# Designing an antibody Fv against a HicA family toxin

The target is a HicA family toxin from a type II toxin-antitoxin system of Bacillota.

Target sequence: MTPKAMVRLLENNGFFIVDQRGSHCKLKNPFTGRQTIVPMQNRDLACGTERVILKQAGIKQVKEKGKTLC

Starting Fv: VH: QVQLQQPGAELVKPGASVRLSCKASGYTFTSKVMYWVRQRPGQGLQSIGGILVNNGEKNFNERFKTKATLTVDKSSSIAYLQLNSLTSEDSAVYYCTRLRVSSNTPRLDYWGQGTLVTVSA VL: DIQMTQTTSSLSASLGDRVTISCRASQDINKQINWYQQKPDGTVKLLIYYASKLASGVSSRFSGSGSGTDYSLTIKNLEQEDIATYFCQQSKTVNLTFGGGTKLEIK

Folding the sequences together gives this model.
Amino acid sequence: MTPKAMVRLLENNGFFIVDQRGSHCKLKNPFTGRQTIVPMQNRDLACGTERVILKQAGIKQVKEKGKTLC
Amino acid sequence: QVQLQQPGAELVKPGASVRLSCKASGYTFTSKVMYWVRQRPGQGLQSIGGILVNNGEKNFNERFKTKATLTVDKSSSIAYLQLNSLTSEDSAVYYCTRLRVSSNTPRLDYWGQGTLVTVSA
Amino acid sequence: DIQMTQTTSSLSASLGDRVTISCRASQDINKQINWYQQKPDGTVKLLIYYASKLASGVSSRFSGSGSGTDYSLTIKNLEQEDIATYFCQQSKTVNLTFGGGTKLEIK
């Protein structure tokens, strides 16, 4: 998925942008204390990067099932 | 017109458990956090913890981690607080309240009327 | 945990007065403080958030101020309906903590 789509997904799950410097966007969930960083690049996030972001956010990726995106 | 409806009172025996309900209406229940606060007689407000309704993720004040269990029924828009192994020290008013998650300051923007729990032989 | 201290447990004031309720945090909370009113019947409502922002539907007679560790709630033109206990609460950490409360009475 794109970086912008990842940020939107995080915002729908209680995360807020707390800092955006250069090519990175830091988000924090004030209820859980979780935080993650989204690289704001002009291309889709690598599968490994998506997995790390979703893990740090506590979000299960497979709910769309088999989108094969990781 | 956000409303959080709680039963007025519960009378329970020492050693028992009780499950307190909080019926939410007037907003999208699954998009918010339901939080719980205790007030013992003559004392101030004490955080118990909350549940992120969407995914069930919980956060507890440390002293309540084993005393309390938080659950939700998404289809009926009801949040539950279960208190275990009740003693007279658990006699208090228990509020449900909605935590508005915010980048500035999360805040408890709507409150139930509270349930008075009395633990008595 | 961040400890919130309201050193004044009760206040007496007259109708029409201006009163100020203080709250001190055990560390810098960067204005991440809220204020609540609890009426004698147990009804609780949010008054002020982010130190100074007025919650929806709350009278402009209420105001909040402060920074760092020191914060206050001010009520001007005191009315009978302001009889209540006022609590501060920090949201800097995920473990929300309240001050001990300040009971306001009208003499």

The site spans a helix end (Glu11 to Asn13), strand residues Phe16, Val18, Lys28, Asn29 and Gly33, and loop residues Gly14, Pro30, Phe31 and Thr32.

Every structure and binding outcome here comes from computation, not experiment. Binder residues carry H: for the heavy chain or L: for the light chain, and unprefixed residues belong to the target. Numbering is sequential along each chain, not by an antibody scheme. Each variant is made from the baseline, the best design so far. The first baseline is the starting Fv, which has no reliable placement on the target.

## H:glycine 50 to asparagine, L:valine 94 to glutamine

With H:Asn50 and L:Gln94 in place, the target is predicted to be engaged worse than by the baseline. Both mutations bring larger, polar amides, in CDR-H2 and CDR-L3 respectively. Neither design docks convincingly, so contacts cannot explain the loss.

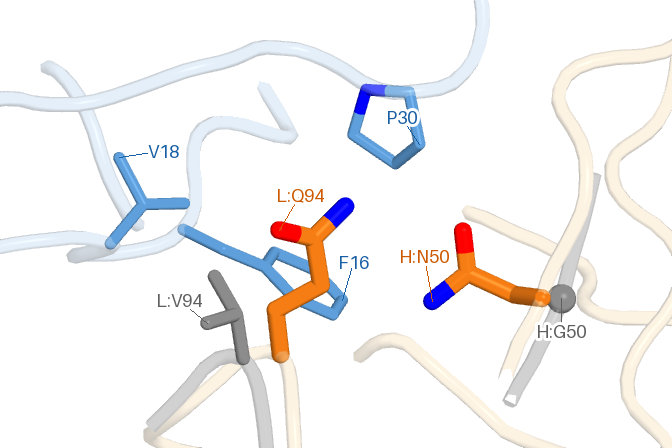
H:glycine 50 to asparagine and L:valine 94 to glutamine, with old side chains gray, new ones orange, and target Phe16, Val18 and Pro30 blue. In every panel, a dashed line is a polar contact in that particular model; the description keeps to bonds found in a majority of the models.

## H:isoleucine 51 to arginine, H:serine 102 to phenylalanine

With H:Arg51 and H:Phe102, predicted binding stays about level. A positive charge in CDR-H2 and an aromatic ring in CDR-H3 leave the placement unresolved, and the baseline stands.

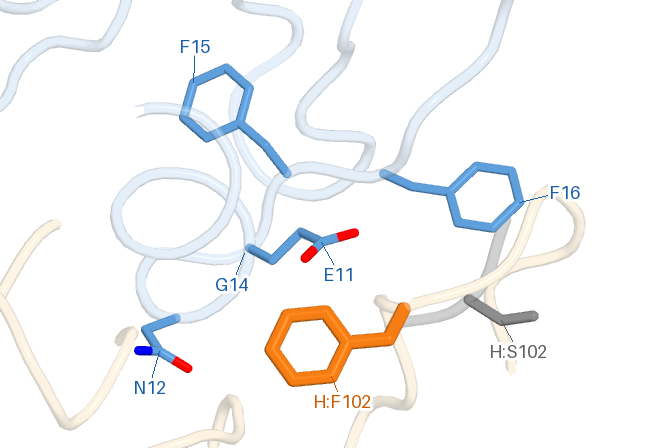
H:serine 102 to phenylalanine, with target Glu11, Asn12, Phe15 and Phe16.

## H:isoleucine 51 to serine, H:glutamate 57 to leucine

Introducing H:Ser51 and H:Leu57 keeps modelled affinity roughly unchanged. CDR-H2 loses a charge and trades one hydrophobic position for another without finding a clear binding mode. Neither mutation is kept.

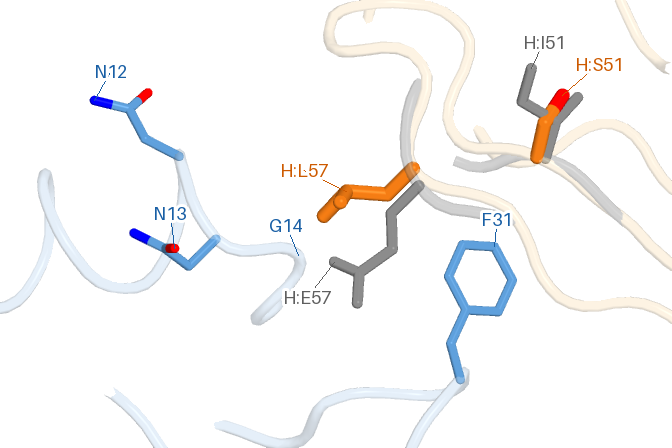
H:isoleucine 51 to serine and H:glutamate 57 to leucine, with target Asn12, Asn13, Gly14 and Phe31.

## H:tyrosine 35 to aspartate, H:asparagine 59 to tryptophan

The computed affinity of the H:Asp35, H:Trp59 variant comes out behind the baseline. CDR-H1 exchanges a ring for an acid while CDR-H2 gains bulk, but there are no dependable contacts to show which matters.

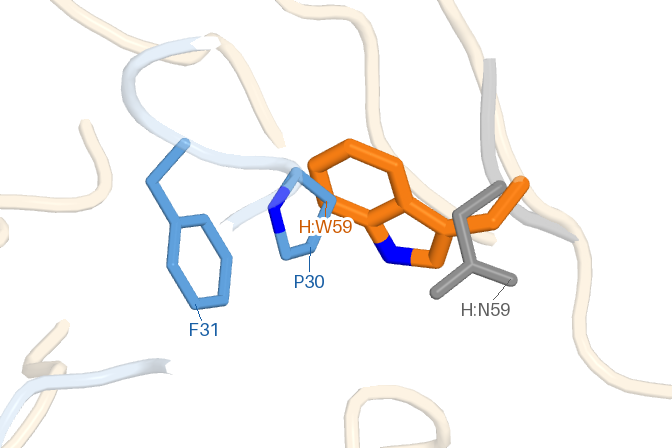
H:asparagine 59 to tryptophan, with target Pro30 and Phe31.

## H:lysine 32 to histidine, H:asparagine 54 to valine

With H:His32 and H:Val54 in place, the target is predicted to be engaged better, and this variant becomes the baseline. The Fv now has a defined pose. H:Val54 rests against target Asn13, while H:His32 makes no lasting contact. A compact nonpolar side chain may suit the helix end, though removing the lysine could also help indirectly.

In this pose, target Phe31 is surrounded by H:Val33, H:Tyr35, H:Leu52, H:Leu99 and L:Val94, a largely hydrophobic setting suited to an aromatic ring.

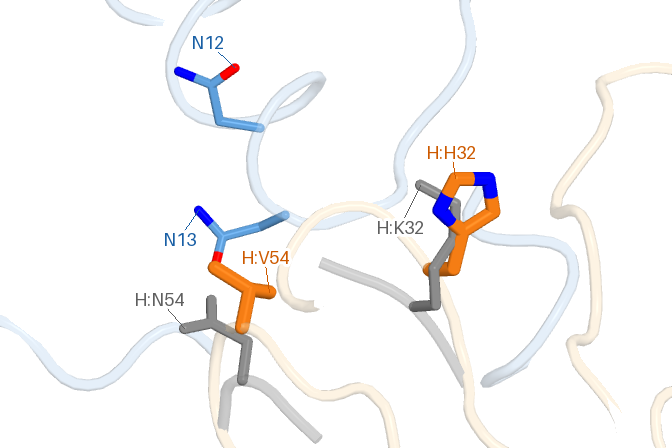
H:lysine 32 to histidine and H:asparagine 54 to valine, with target Asn12 and Asn13.

## H:tyrosine 35 to lysine, H:leucine 52 to phenylalanine

With H:Lys35 and H:Phe52, predicted binding goes down. Both original residues lie against target Phe31, and the variant loses its defined pose. A charge beside the ring, crowding by the larger side chain, or both could be responsible.

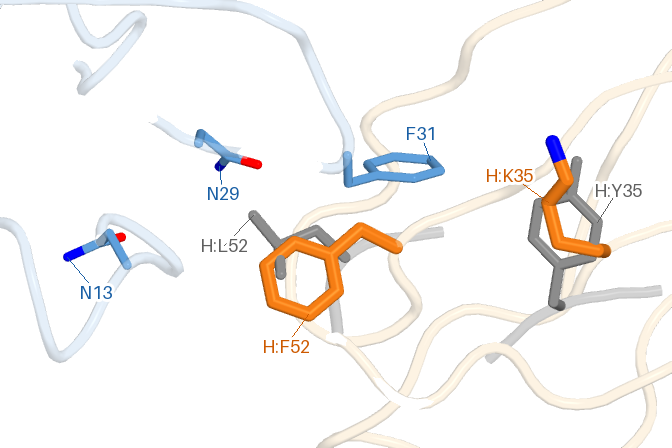
H:tyrosine 35 to lysine and H:leucine 52 to phenylalanine, with target Asn13, Asn29 and Phe31.

## H:isoleucine 51 to methionine, H:asparagine 55 to tyrosine

Introducing H:Met51 and H:Tyr55 lowers modelled affinity. In the baseline, H:Ile51 only grazes target Phe31, as H:Asn55 does Asn13. Such light contacts do not explain why the placement becomes uncertain, although a change in the shape of CDR-H2 might.

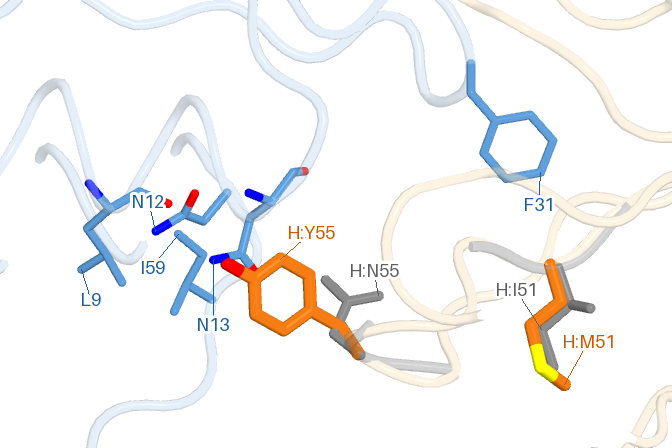
H:isoleucine 51 to methionine and H:asparagine 55 to tyrosine, with target Asn12, Asn13 and Phe31.

## H:valine 33 to isoleucine, H:leucine 52 to isoleucine

The computed affinity of the H:Ile33, H:Ile52 variant falls behind the baseline. Both positions meet target Phe31 beforehand, and the variant no longer docks reliably. Since the side chains remain aliphatic, size or branching is the likely difficulty.

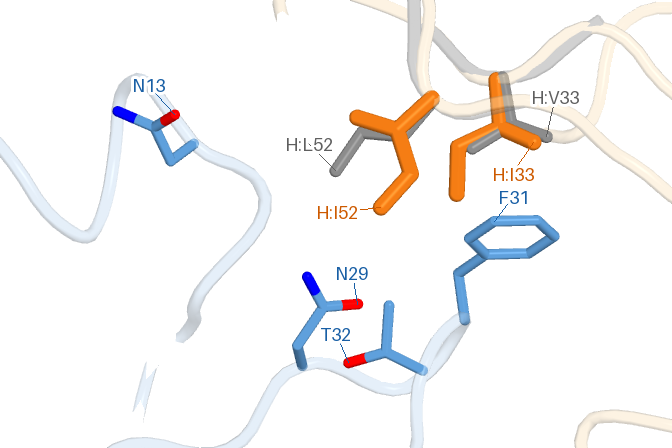
H:valine 33 and H:leucine 52 each to isoleucine, with target Asn13, Asn29, Phe31 and Thr32.

## H:leucine 52 to phenylalanine, H:leucine 99 to isoleucine

With H:Phe52 and H:Ile99 in place, predicted engagement is far worse than the baseline's. The two leucines contact target Phe31 from CDR-H2 and CDR-H3, and no clear pose survives their replacement. Enlarging one and moving the branch of the other may distort the space for the ring.

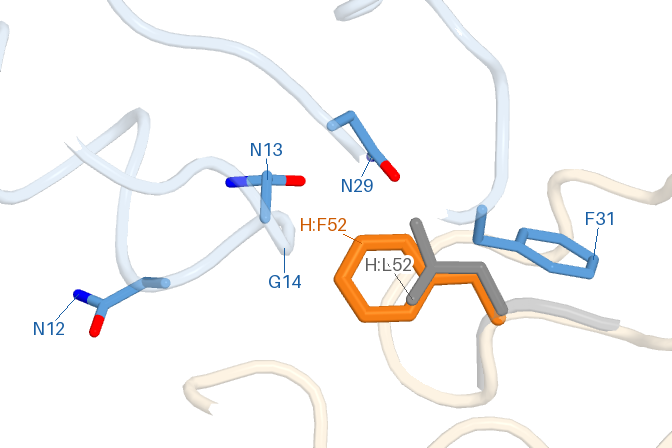
H:leucine 52 to phenylalanine, with target Asn13, Gly14, Asn29 and Phe31.

## H:valine 33 to isoleucine, L:valine 94 to glutamate

With H:Ile33 and L:Glu94, expected binding drops. Both valines sit against target Phe31, whereas the variant's placement is uncertain. Burying a carboxylate there would be costly, but H:Ile33 now appears in two weaker variants and may contribute.

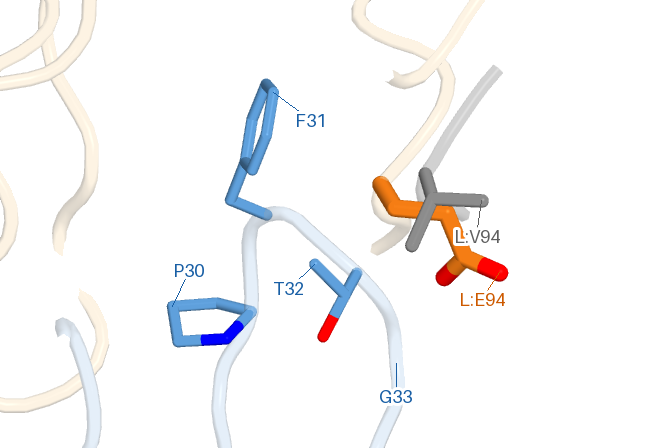
L:valine 94 to glutamate, with target Pro30, Phe31, Thr32 and Gly33.

## H:tyrosine 35 to glutamate, L:valine 94 to leucine

Introducing H:Glu35 and L:Leu94 sharply lowers modelled affinity. Again, two neighbours of target Phe31 change and the pose becomes unreliable. Replacing a ring with an acid is the more drastic mutation, though the longer leucine could also crowd the target loop.

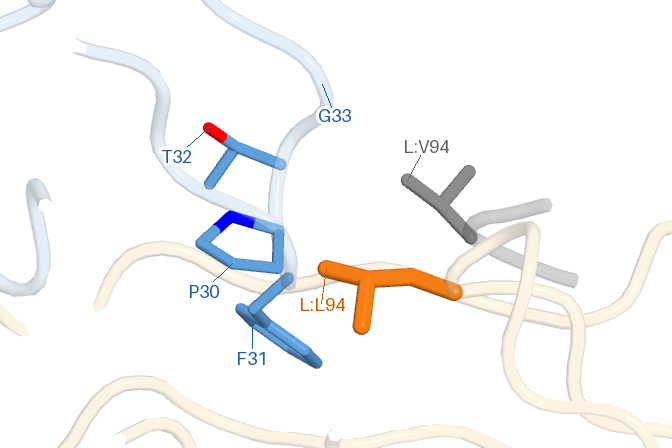
L:valine 94 to leucine, with target Pro30, Phe31, Thr32 and Gly33.

## H:valine 33 to proline, L:asparagine 30 to serine

The computed affinity of the H:Pro33, L:Ser30 variant comes out ahead, and both mutations join the baseline. The pose shifts: where H:Val33 meets target Phe31, H:Pro33 lies against Phe16, and H:Leu52 adds contacts with Gly14 and Phe16. In exchange, H:Val54 gives up its packing with Asn13, and H:Glu57 loses its Thr32 contact and its salt bridge to Arg34.

Proline restrains a loop and pairs well with aromatic rings, so broader nonpolar packing may outweigh those losses. Neither L:Asn30 nor L:Ser30 touches the target consistently, although the two mutations are not tested apart.

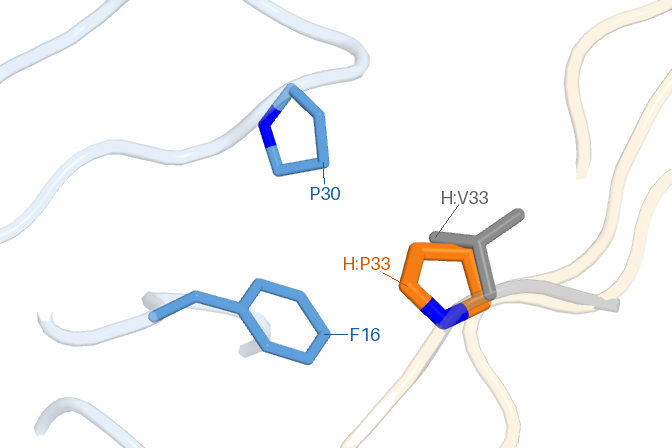
H:valine 33 to proline, with target Phe16 and Pro30.

## H:leucine 52 to phenylalanine, H:leucine 99 to arginine

With H:Phe52 and H:Arg99 in place, the target is predicted to be engaged far worse than by the baseline. H:Leu52 spans target Gly14, Phe16, Pro30 and Phe31, while H:Leu99 brushes Pro30. The variant has no dependable pose, plausibly because this nonpolar patch cannot accommodate the added bulk or charge.

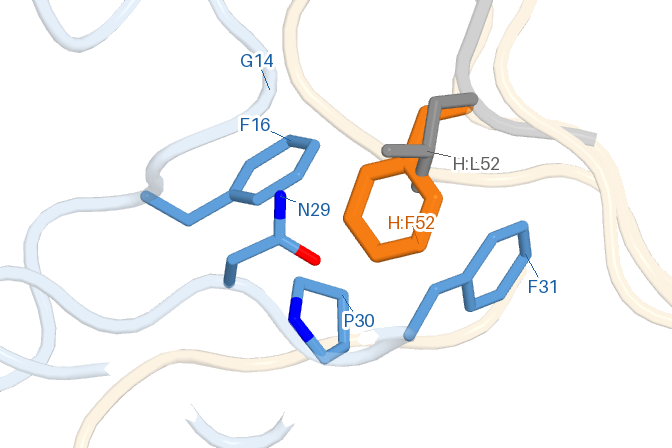
H:leucine 52 to phenylalanine, with target Gly14, Phe16, Pro30 and Phe31.

## H:histidine 32 to arginine, L:valine 94 to threonine

With H:Arg32 and L:Thr94, predicted binding goes down. The arginine lacks the histidine's faint contact with target Phe16, while the threonine keeps the valine's contact with Phe31. The Fv shifts, so that H:Pro33 and H:Leu52 lose Phe16, H:Pro33 and H:Leu99 meet Phe31, and H:Glu57 regains Thr32. This suggests that extra packing around Phe31 does not compensate for leaving Phe16.

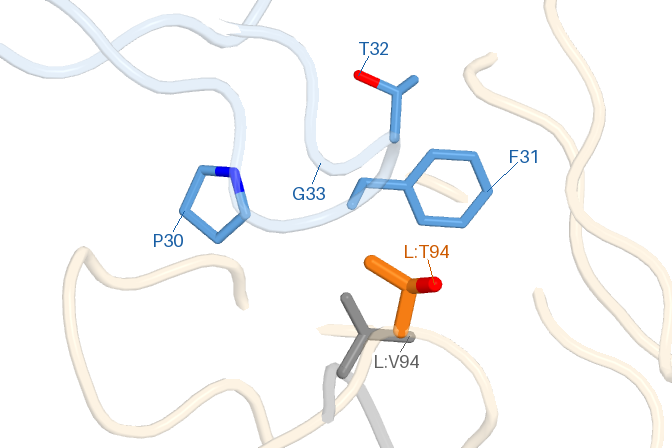
L:valine 94 to threonine, with target Pro30, Phe31, Thr32 and Gly33.

## H:tyrosine 35 to aspartate, H:glycine 50 to glutamate

Introducing H:Asp35 and H:Glu50 greatly lowers modelled affinity. In the baseline, H:Tyr35 supports target Phe31 and H:Gly50 just reaches it. The variant cannot be placed reliably, probably because two acids suit neither the hydrophobic ring nor each other.

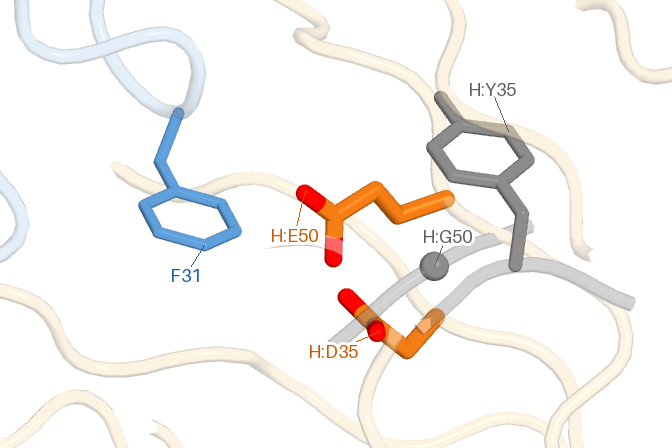
H:tyrosine 35 to aspartate and H:glycine 50 to glutamate, with target Phe31.

## H:serine 31 to phenylalanine, H:valine 101 to tryptophan

The computed affinity of the H:Phe31, H:Trp101 variant trails the baseline. H:Phe31 only skims target Phe16, as the serine does. H:Trp101 keeps the valine's contacts with Phe16 and Pro30 and adds Val18, and L:Val94 gains Pro30. However, H:Leu52 loses Phe16, so the added bulk may extend the interface at the expense of its central fit.

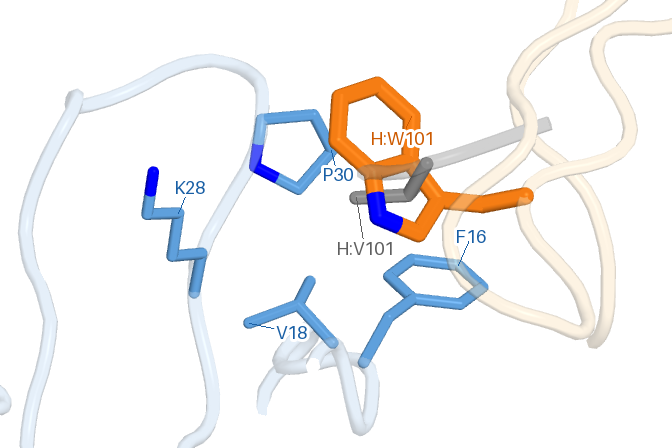
H:valine 101 to tryptophan, with target Phe16, Val18, Lys28 and Pro30.

## H:leucine 52 to isoleucine, H:proline 106 to leucine

With H:Ile52 and H:Leu106 in place, predicted engagement is far better than the baseline's, and both are kept. H:Ile52 preserves the contacts with target Gly14, Phe16, Pro30 and Phe31. H:Leu106 reaches Pro30, whereas H:Pro106 has no stable contact. Elsewhere, H:Glu57 gains a hydrogen bond to Asn29, and H:Val101 settles against Lys28.

Replacing proline may let CDR-H3 adjust while adding nonpolar surface. H:Ile52 also appears in a weaker variant, beside H:Ile33, so its effect may depend on context, and neither mutation can take sole credit.

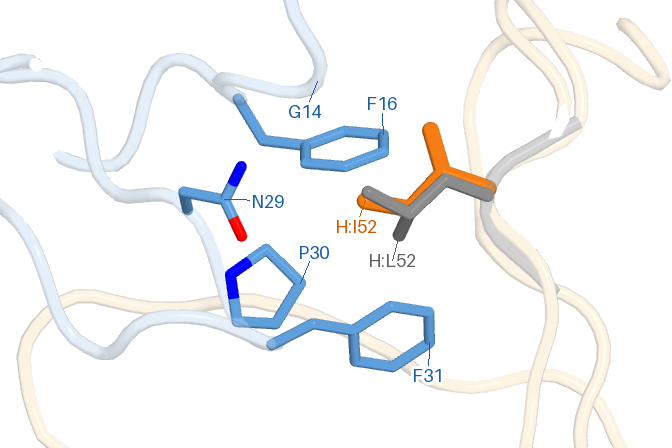
H:leucine 52 to isoleucine, with target Gly14, Phe16, Asn29, Pro30 and Phe31.

## The resulting design

The best design carries H:His32, H:Pro33, H:Ile52, H:Val54, H:Leu106 and L:Ser30. It is predicted to bind far better than the starting Fv, through a confidently modelled interface.

Final Fv: VH: QVQLQQPGAELVKPGASVRLSCKASGYTFTSHPMYWVRQRPGQGLQSIGGIIVVNGEKNFNERFKTKATLTVDKSSSIAYLQLNSLTSEDSAVYYCTRLRVSSNTLRLDYWGQGTLVTVSA VL: DIQMTQTTSSLSASLGDRVTISCRASQDISKQINWYQQKPDGTVKLLIYYASKLASGVSSRFSGSGSGTDYSLTIKNLEQEDIATYFCQQSKTVNLTFGGGTKLEIK

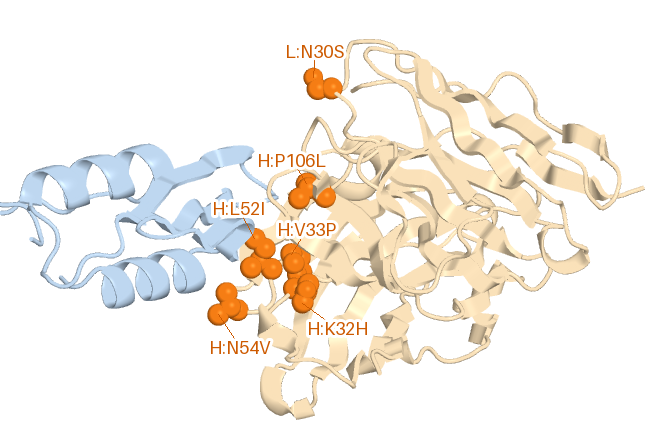
The final complex, with the target pale blue, the binder pale orange, and side chains that differ from the start as orange spheres.

## What this target wants from a binder

The predictions favor compact nonpolar side chains that cover target Phe16, Pro30 and Phe31 together. A branched aliphatic residue, H:Ile52, bridges that patch and Gly14. H:Pro33 and H:Val101 cover Phe16, while H:Leu99, H:Val101 and H:Leu106 gather around Pro30, and L:Val94 meets both Pro30 and Phe31. Polar residues complete the interface: H:Glu57 hydrogen bonds to Asn29, H:Asn59 lies against Phe31, and the small H:Ser103 meets Val18.

The predictions disfavor variants with a charge replacing H:Tyr35, H:Gly50, H:Leu99 or L:Val94, and those with the bulkier H:Phe52, H:Ile33 or H:Trp101. Every variant that replaces H:Tyr35 or L:Val94 fares worse. Because all mutations come in pairs, these preferences for single positions remain inferences. Overall, the predictions favor keeping the packing around Phe16 over trading it for contacts elsewhere.